# Fitting a helical minibinder to a GNAT acetyltransferase

A surface of strands and loops poses a mixed chemical problem: nonpolar side chains lie among charges and exposed backbone, and a partner must cover the former without stranding the latter. Here that surface belongs to a GNAT family N-acetyltransferase from Lactobacillales, and the partner is a 70-residue minibinder. All structures and binding effects are model predictions, and experiments might show otherwise.

Target sequence: MKTVWTNDINSEPYRDALKVRKEVFVDEQGIDIDEEIDKYEADCLHMVGYNSDNEPVYTARLLALTPNAAKLQRVAIAQKYRGQGLGRELMAVVEAKALEEHFSQIILGAQEHVTSFYEALGYENMDTPKYMDAGIMHVDMEKSIGHVNE

Starting binder: MTIEEVALHWIERIRKAHERKDEARLEIFVYMYGERAKQEGLDEFRKIFAKYAPKTDFVKRVFEEVVRRR

Folding the sequences together gives this model.
Amino acid sequence: MKTVWTNDINSEPYRDALKVRKEVFVDEQGIDIDEEIDKYEADCLHMVGYNSDNEPVYTARLLALTPNAAKLQRVAIAQKYRGQGLGRELMAVVEAKALEEHFSQIILGAQEHVTSFYEALGYENMDTPKYMDAGIMHVDMEKSIGHVNE
Amino acid sequence: MTIEEVALHWIERIRKAHERKDEARLEIFVYMYGERAKQEGLDEFRKIFAKYAPKTDFVKRVFEEVVRRR
């Protein structure tokens, strides 16, 4: 899988990331396009993964929350490519990039029914109030990264 | 949960991070408190923050920065 990161909302990788997001969040989950594309697009590092046929397969974005913590958002795998273990690869790519950008923490809001996926990767429940977003209950989760001596 | 209960739950997390001197986690929780306040009720969250949050310049500055954004 080839992965590309961009902060340029006029770039082809950004358009490809949006294609995956629209398929998953808008078409599949019914989120309004005007809510899916928000005011933070230009402030994020966007990732898209391509298969050997140069098709966009998965995406995520990182938004700096504090100087040392990034919020992971818009994690999506196109439906055609699910069930192949790509979620773990996606998260490894994200964590490596966050370390490269000098973040020591990743924060995310997990849909309540998929928290075990993130727990298996070392994420922990923040024990903060749960919240409803787009009709699905979410739980804030966090992971400390880069604890190996630098 | 009510708005007040949500805010007080966050305050508990903020106070625990402060007591443990975990400055990175304290900063994260205060930022998330401020973002939640803007979504659910800034006036109520601000009142509860003023009453129960740790009274330090750092905590106050982080909160004010978050709620001033946008």

Initially, the binder's first helix lies along the target's loop from Met126 to Lys130, while its second also reaches strand residues, including Ile107, Asp140 and Glu142. Each round modifies the current lead, at first the starting binder, and only improvements are carried forward.

## Round 1: Arg13Gln + Arg25Leu

Incorporating Arg13Gln + Arg25Leu is predicted to reduce affinity. The binder's Arg13, in the first helix, and Arg25, in the second, form salt bridges with the target's Asp127 and Glu142, respectively. Neutral replacements can keep neither, and the model finds no reliable complex. The paired change leaves each one's share unknown.

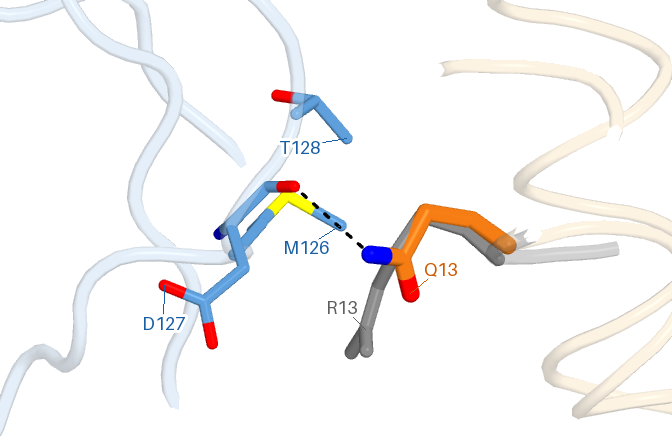
Arg13Gln beside the target's Met126, Asp127 and Thr128, with the old side chain gray, the new one orange and target residues blue. The close-ups each come from a single predicted structure, whose polar contacts are dashed; the text follows the consensus of the predictions, so the two can differ.

## Round 2: Ile28Pro

For Ile28Pro, the computed verdict is a large loss. The binder's Ile28 rests against the target's strand residues Ala69, Gln105 and Ile107; with proline, no dependable pose emerges. Lacking an amide hydrogen, proline probably disrupts the second helix as well as removing a nonpolar contact.

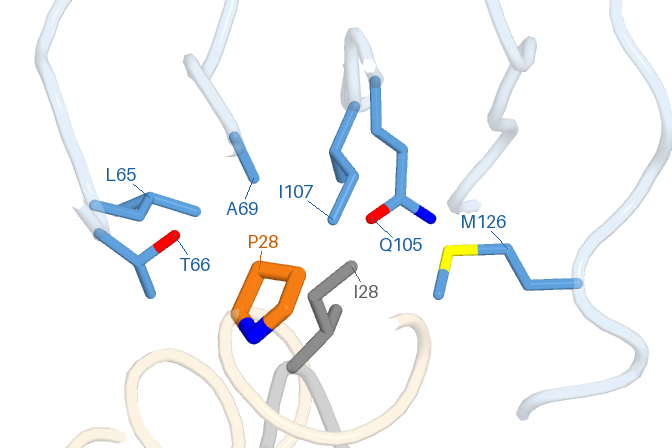
Ile28Pro with the target's Ala69, Gln105 and Ile107.

## Round 3: Glu27Lys

Computationally, the binder carrying Glu27Lys binds less well than the current lead. Either side chain leans from the second helix onto the target's Thr66. The binder's Phe29 leaves the target's Thr128, but its Arg13 and Arg36 gain contacts, so the interface offers no clear explanation.

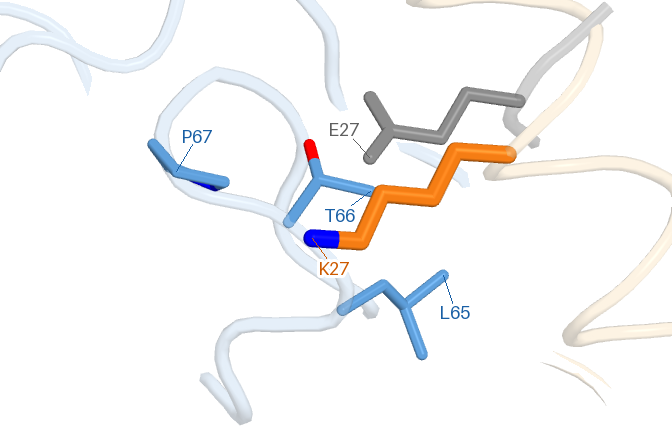
Glu27Lys near the target's Leu65, Thr66 and Pro67.

## Round 4: Glu27Asp + Arg36Phe

Incorporating Glu27Asp + Arg36Phe is expected to reduce affinity sharply, and the binder's placement becomes uncertain. Aspartate has less reach toward the target's Thr66. Phenylalanine, also in the second helix, cannot donate the hydrogen bonds that Arg36 makes to the backbone of the target's Pro129 and Lys130. Either could be responsible.

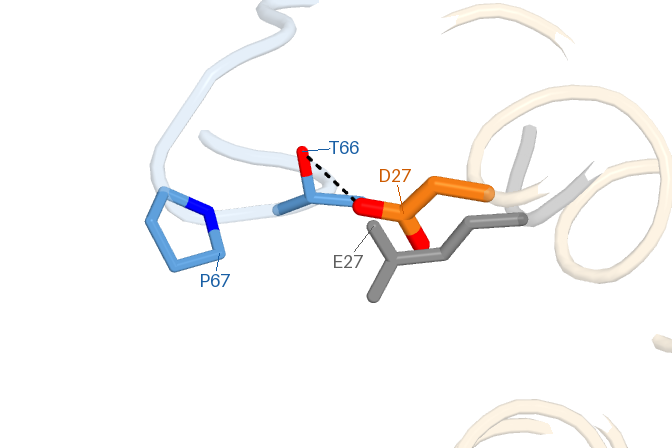
Glu27Asp beside the target's Thr66 and Pro67.

## Round 5: Arg13Ala

The modelled verdict on Arg13Ala is a loss, with no convincing complex. Besides its salt bridge, the binder's Arg13 lies against the target's Asp127 and hydrogen-bonds to the backbone of Met126. Alanine removes charge, donors and bulk at once, leaving open which matters.

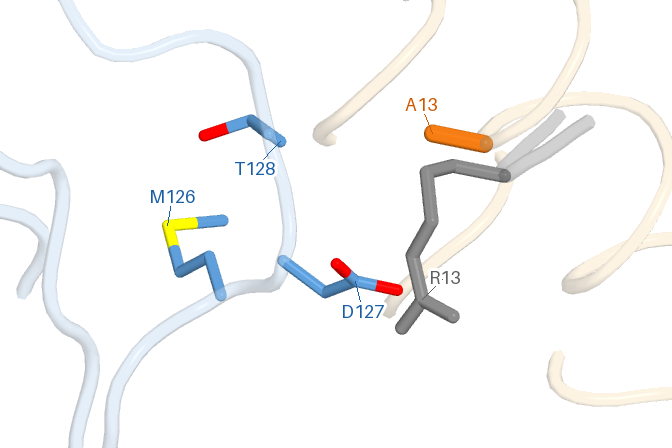
Arg13Ala with the target's Met126, Asp127 and Thr128.

## Round 6: Glu23Gln + Arg69Tyr

In the model, Glu23Gln + Arg69Tyr binds more favorably and becomes the current lead. Binder position 23, in the second helix, makes no lasting target contact before or after. In the binder's tail, Tyr69 grazes the target's Lys39 and Tyr40, where arginine had no stable contact. Removing a positive charge near a lysine may help, though neither replacement is isolated. The binder's Met1 also reaches the target's Pro129.

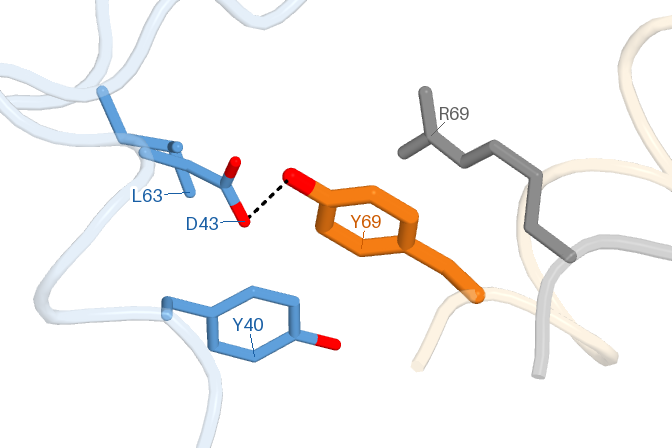
Arg69Tyr near the target's Tyr40, Asp43 and Leu63.

## Round 7: Met1Ile + Met32Ile

Incorporating Met1Ile + Met32Ile is predicted to weaken binding greatly, leaving no trustworthy pose. The binder's terminal Met1 touches the target's Pro129, while Met32 extends from the second helix to the target's Ile107, Met126 and Asp140. Shorter, branched isoleucine may fit that space poorly, although Met1Ile could contribute.

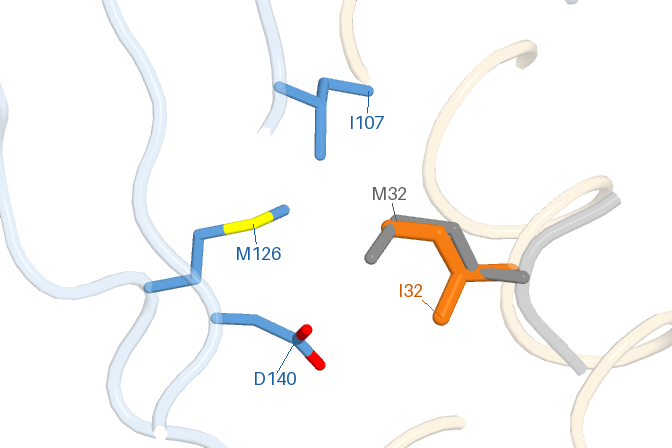
Met32Ile among the target's Ile107, Met126 and Asp140.

## Round 8: Trp10Phe

Trp10Phe is computed to be a gain and joins the current lead. Like tryptophan, phenylalanine extends from the first helix onto the target's Thr128 and Pro129. The binder's Arg36 gains a salt bridge to the target's Asp140, and its Lys38 moves away from the target's like-charged Lys39, though its Met32 loses contact with Ile107. The smaller ring may let the helices settle more comfortably.

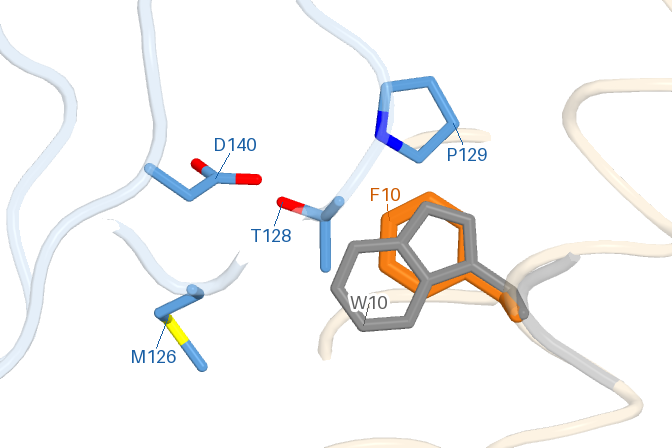
Trp10Phe with the target's Thr128, Pro129 and Asp140.

## Round 9: Ala24Arg + Arg70Gln

Computationally, Ala24Arg + Arg70Gln compares unfavorably with the current lead. Where alanine had no persistent contact, Arg24 reaches from the second helix to the target's Asn68 and Ser104. The binder's last residue exchanges a glancing contact for a backbone hydrogen bond to the target's Lys39. However, the binder's Arg13 loses its hydrogen bonds to the backbone of the target's Met126 and Asp127, which may outweigh these additions.

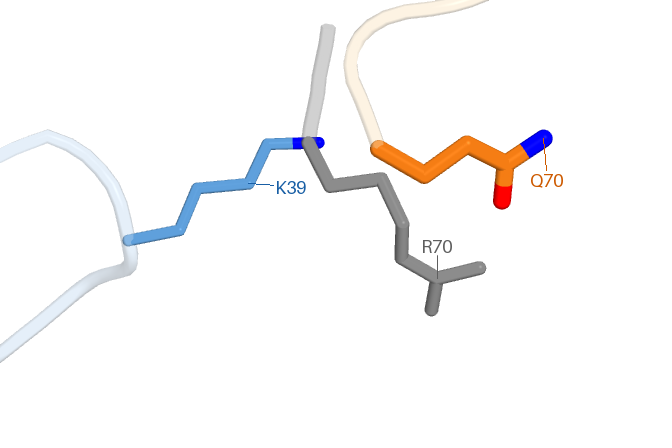
Arg70Gln beside the target's Lys39.

## Round 10: Arg13Asp + Glu40Lys

Incorporating Arg13Asp + Glu40Lys is expected to cut affinity severely, and no reliable pose remains. Aspartate brings a short, negative side chain beside the target's Asp127 and cannot replace arginine's hydrogen bonds. It is the likelier cause, since the binder's Glu40, in the second helix, only brushes the target's Tyr131.

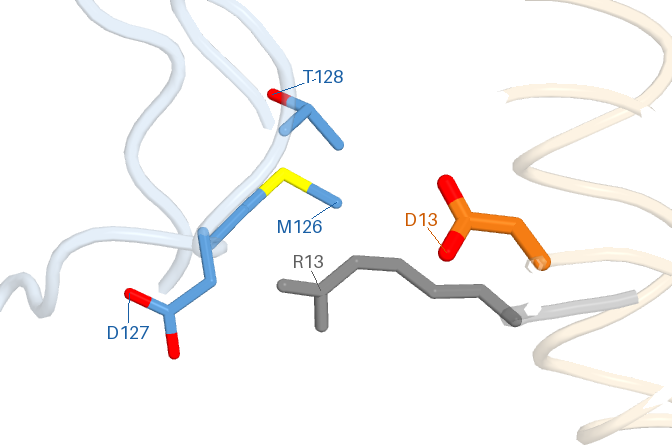
Arg13Asp with the target's Met126, Asp127 and Thr128.

## Round 11: Ala24Arg

For Ala24Arg alone, the predicted verdict is a loss. The new arginine hydrogen-bonds to the target's Ser104, but the binder's Arg13 again loses both bonds to the target's backbone, and its Met1 leaves Pro129. A new contact on one helix apparently comes at the other's expense.

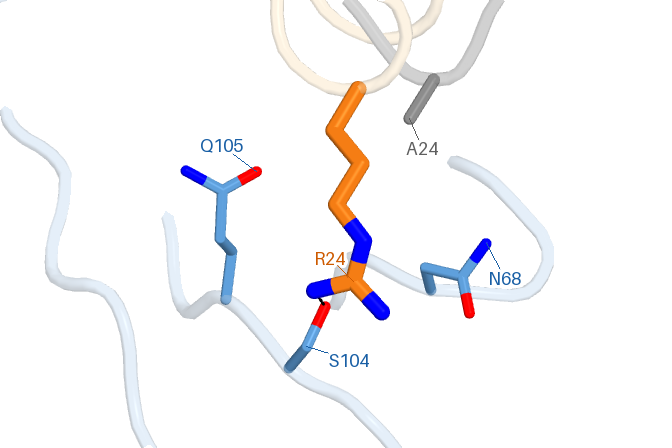
Ala24Arg near the target's Asn68, Ser104 and Gln105.

## Round 12: His9Leu + Arg36Trp

Computationally, the binder carrying His9Leu + Arg36Trp binds far worse, with no well-defined placement. Its His9, in the first helix, and Arg36 hydrogen-bond to the backbone of the target's Asp127 and Pro129, respectively, and Arg36 also pairs with the target's Asp140. Removing polar partners from both ends of this loop plausibly explains the loss.

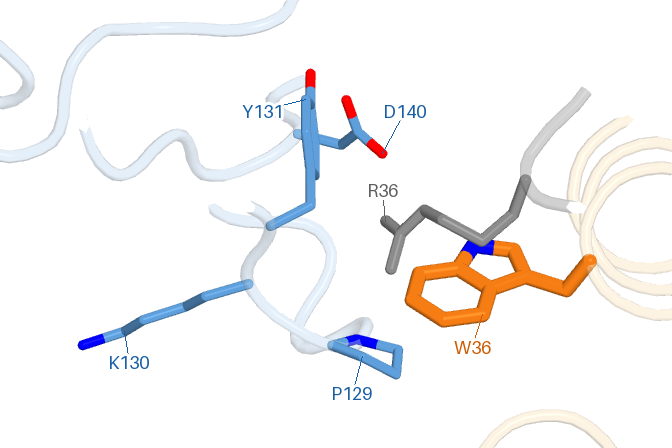
Arg36Trp with the target's Pro129, Lys130, Tyr131 and Asp140.

## Round 13: Phe29Asn

Incorporating Phe29Asn is predicted to reduce affinity greatly. From the second helix, Phe29 covers the target's Met126, whereas asparagine holds no lasting contact. The binder's Arg13 also loses its bond to the backbone of the target's Asp127. A small amide seems a poor substitute for a ring against methionine.

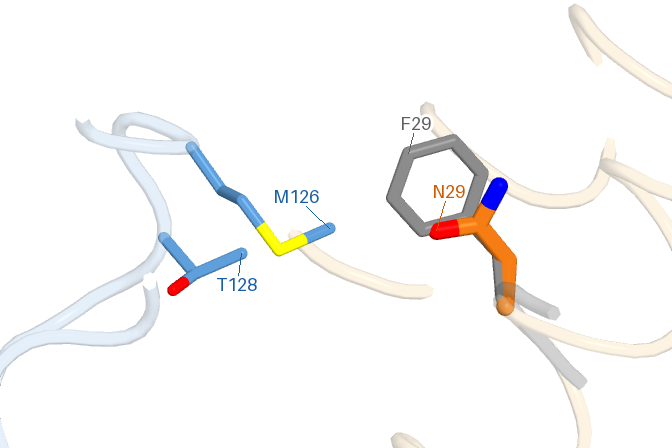
Phe29Asn beside the target's Met126 and Thr128.

## Round 14: Phe10Glu + Phe29Ala

The computed verdict on Phe10Glu + Phe29Ala is a large loss, without a credible complex. Together the binder's two rings cover the target's Met126, Thr128 and Pro129. Exchanging them for a charge and a methyl group probably strips away much of the nonpolar interface.

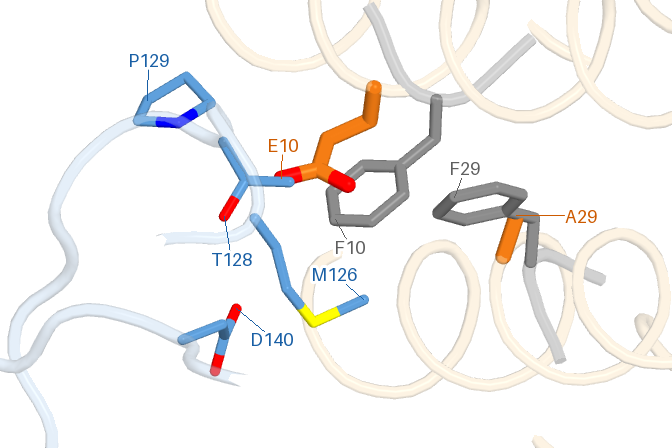
Phe10Glu + Phe29Ala with the target's Met126, Thr128 and Pro129.

## Round 15: Phe10Thr + Met32Tyr

In the model, Phe10Thr + Met32Tyr binds much less favorably, and its pose is unresolved. Threonine offers less surface to the target's Thr128 and Pro129, while rigid tyrosine may crowd Met126 and Asp140, which flexible methionine contacts. The two effects cannot be separated.

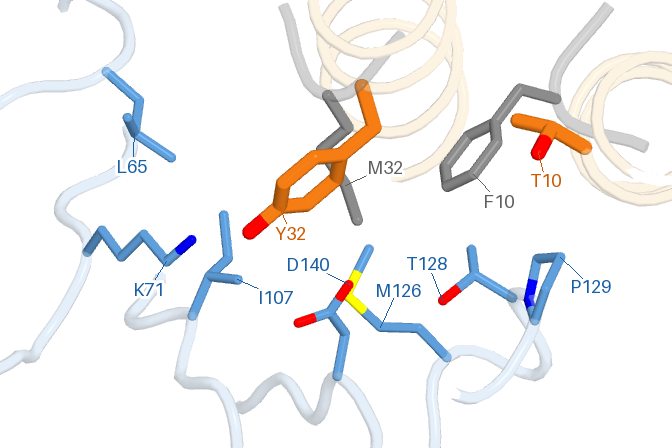
Phe10Thr + Met32Tyr among the target's Met126, Thr128, Pro129 and Asp140.

## Round 16: Arg13Leu

Incorporating Arg13Leu is expected to leave affinity about the same, so the current lead stands. Leucine gives up arginine's hydrogen bonds but still lies against the target's Thr128, and the binder's Phe29 shifts from the target's Met126 to Thr128. Positive charge thus appears dispensable here, provided the replacement offers enough nonpolar surface, as alanine, aspartate and perhaps glutamine do not.

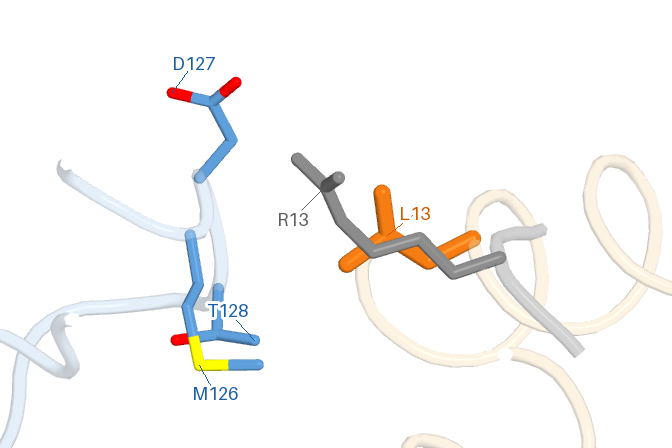
Arg13Leu with the target's Met126, Asp127 and Thr128.

## Round 17: Arg13Leu + Ala24Arg

For Arg13Leu + Ala24Arg, the modelled verdict is neutral, and neither is kept. The binder's Leu13 again meets the target's Thr128, and its Arg24 bonds to the target's Ser104. The earlier penalty for Arg24 is not apparent, perhaps because leucine has no side-chain hydrogen bonds to lose.

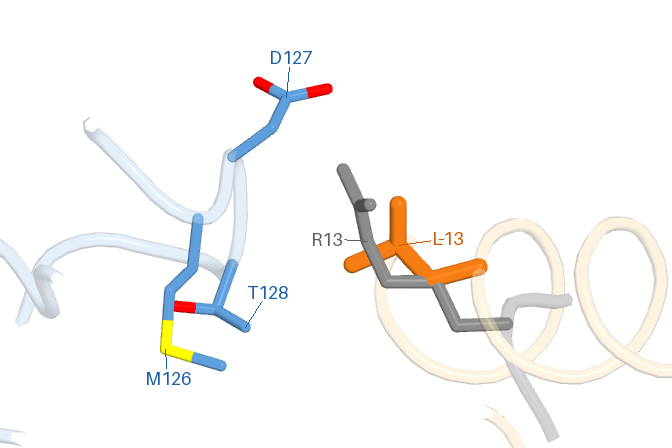
Arg13Leu beside the target's Met126, Asp127 and Thr128.

## Round 18: Tyr31Arg + Arg70Gln

Computationally, Tyr31Arg + Arg70Gln binds more favorably and becomes the current lead. In the second helix, Arg31 preserves tyrosine's contact with the target's Leu65 and adds a hydrogen bond to its backbone. In the tail, Gln70 makes a backbone hydrogen bond to the target's Lys39, against which the binder's Tyr69 now settles. Both replacements plausibly help, but neither is tested alone.

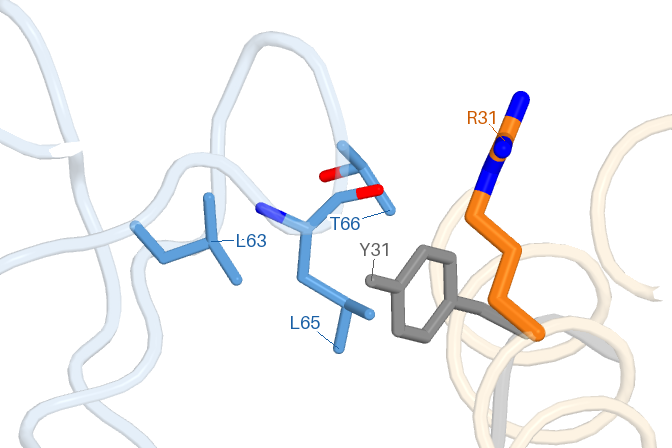
Tyr31Arg with the target's Leu63, Leu65 and Thr66.

## Round 19: Val6Ser

Incorporating Val6Ser is predicted to boost affinity, and it enters the current lead. Both side chains reach from the first helix to the target's Pro129, and no other contact is clearly gained or lost. The contacts do not explain the improvement.

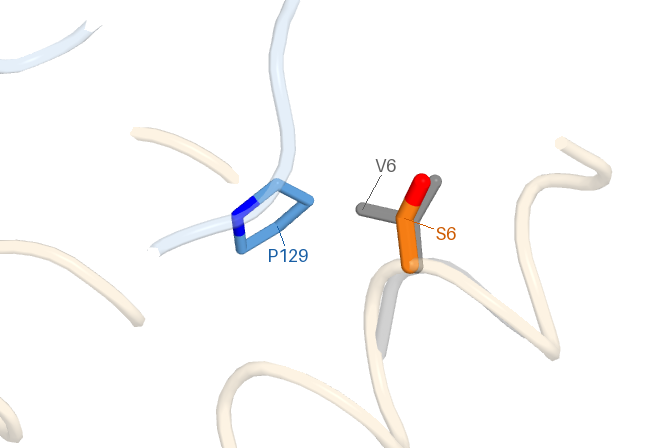
Val6Ser beside the target's Pro129.

## The resulting binder

The best design carries Val6Ser + Trp10Phe + Glu23Gln + Tyr31Arg + Arg69Tyr + Arg70Gln. It is predicted to bind far better than the starting binder, with a confidently modelled interface.

Final binder: MTIEESALHFIERIRKAHERKDQARLEIFVRMYGERAKQEGLDEFRKIFAKYAPKTDFVKRVFEEVVRYQ

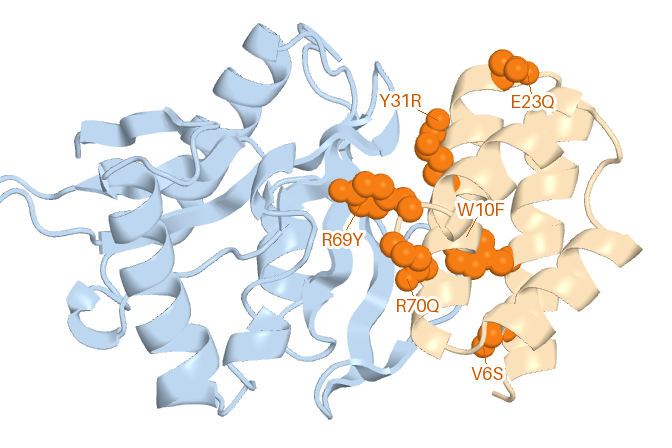
The whole final complex, with the target pale blue, the binder pale orange and side chains that differ from the start shown as orange spheres.

## What this target asks of a binder

The predictions favor nonpolar cover over the target's Met126, Thr128, Pro129 and Ile107, supplied by the binder's Phe10, Ile28, Phe29 and Met32. Phenylalanine outperforms tryptophan at position 10, and serine outperforms valine at position 6. Position 13 appears to need bulk, with arginine or leucine serving comparably.

Around this center, the modelled interface uses polar partners. The binder's His9, Arg31 and Arg36 hydrogen-bond to target backbone, while its Arg25 and Arg36 pair with the target's Glu142 and Asp140. The tail does better with Tyr69 and Gln70 than with arginines near the target's Lys39. The evidence for these polar choices, as for Met32, comes from contacts and paired replacements.

The predictions disfavor proline at binder position 28, lysine at 27, small side chains at 13 or 29, and arginine at 24 alongside Arg13. Designs that put an aromatic residue at 36, or a branched or aromatic one at 32, also fare poorly, although each carries a second change.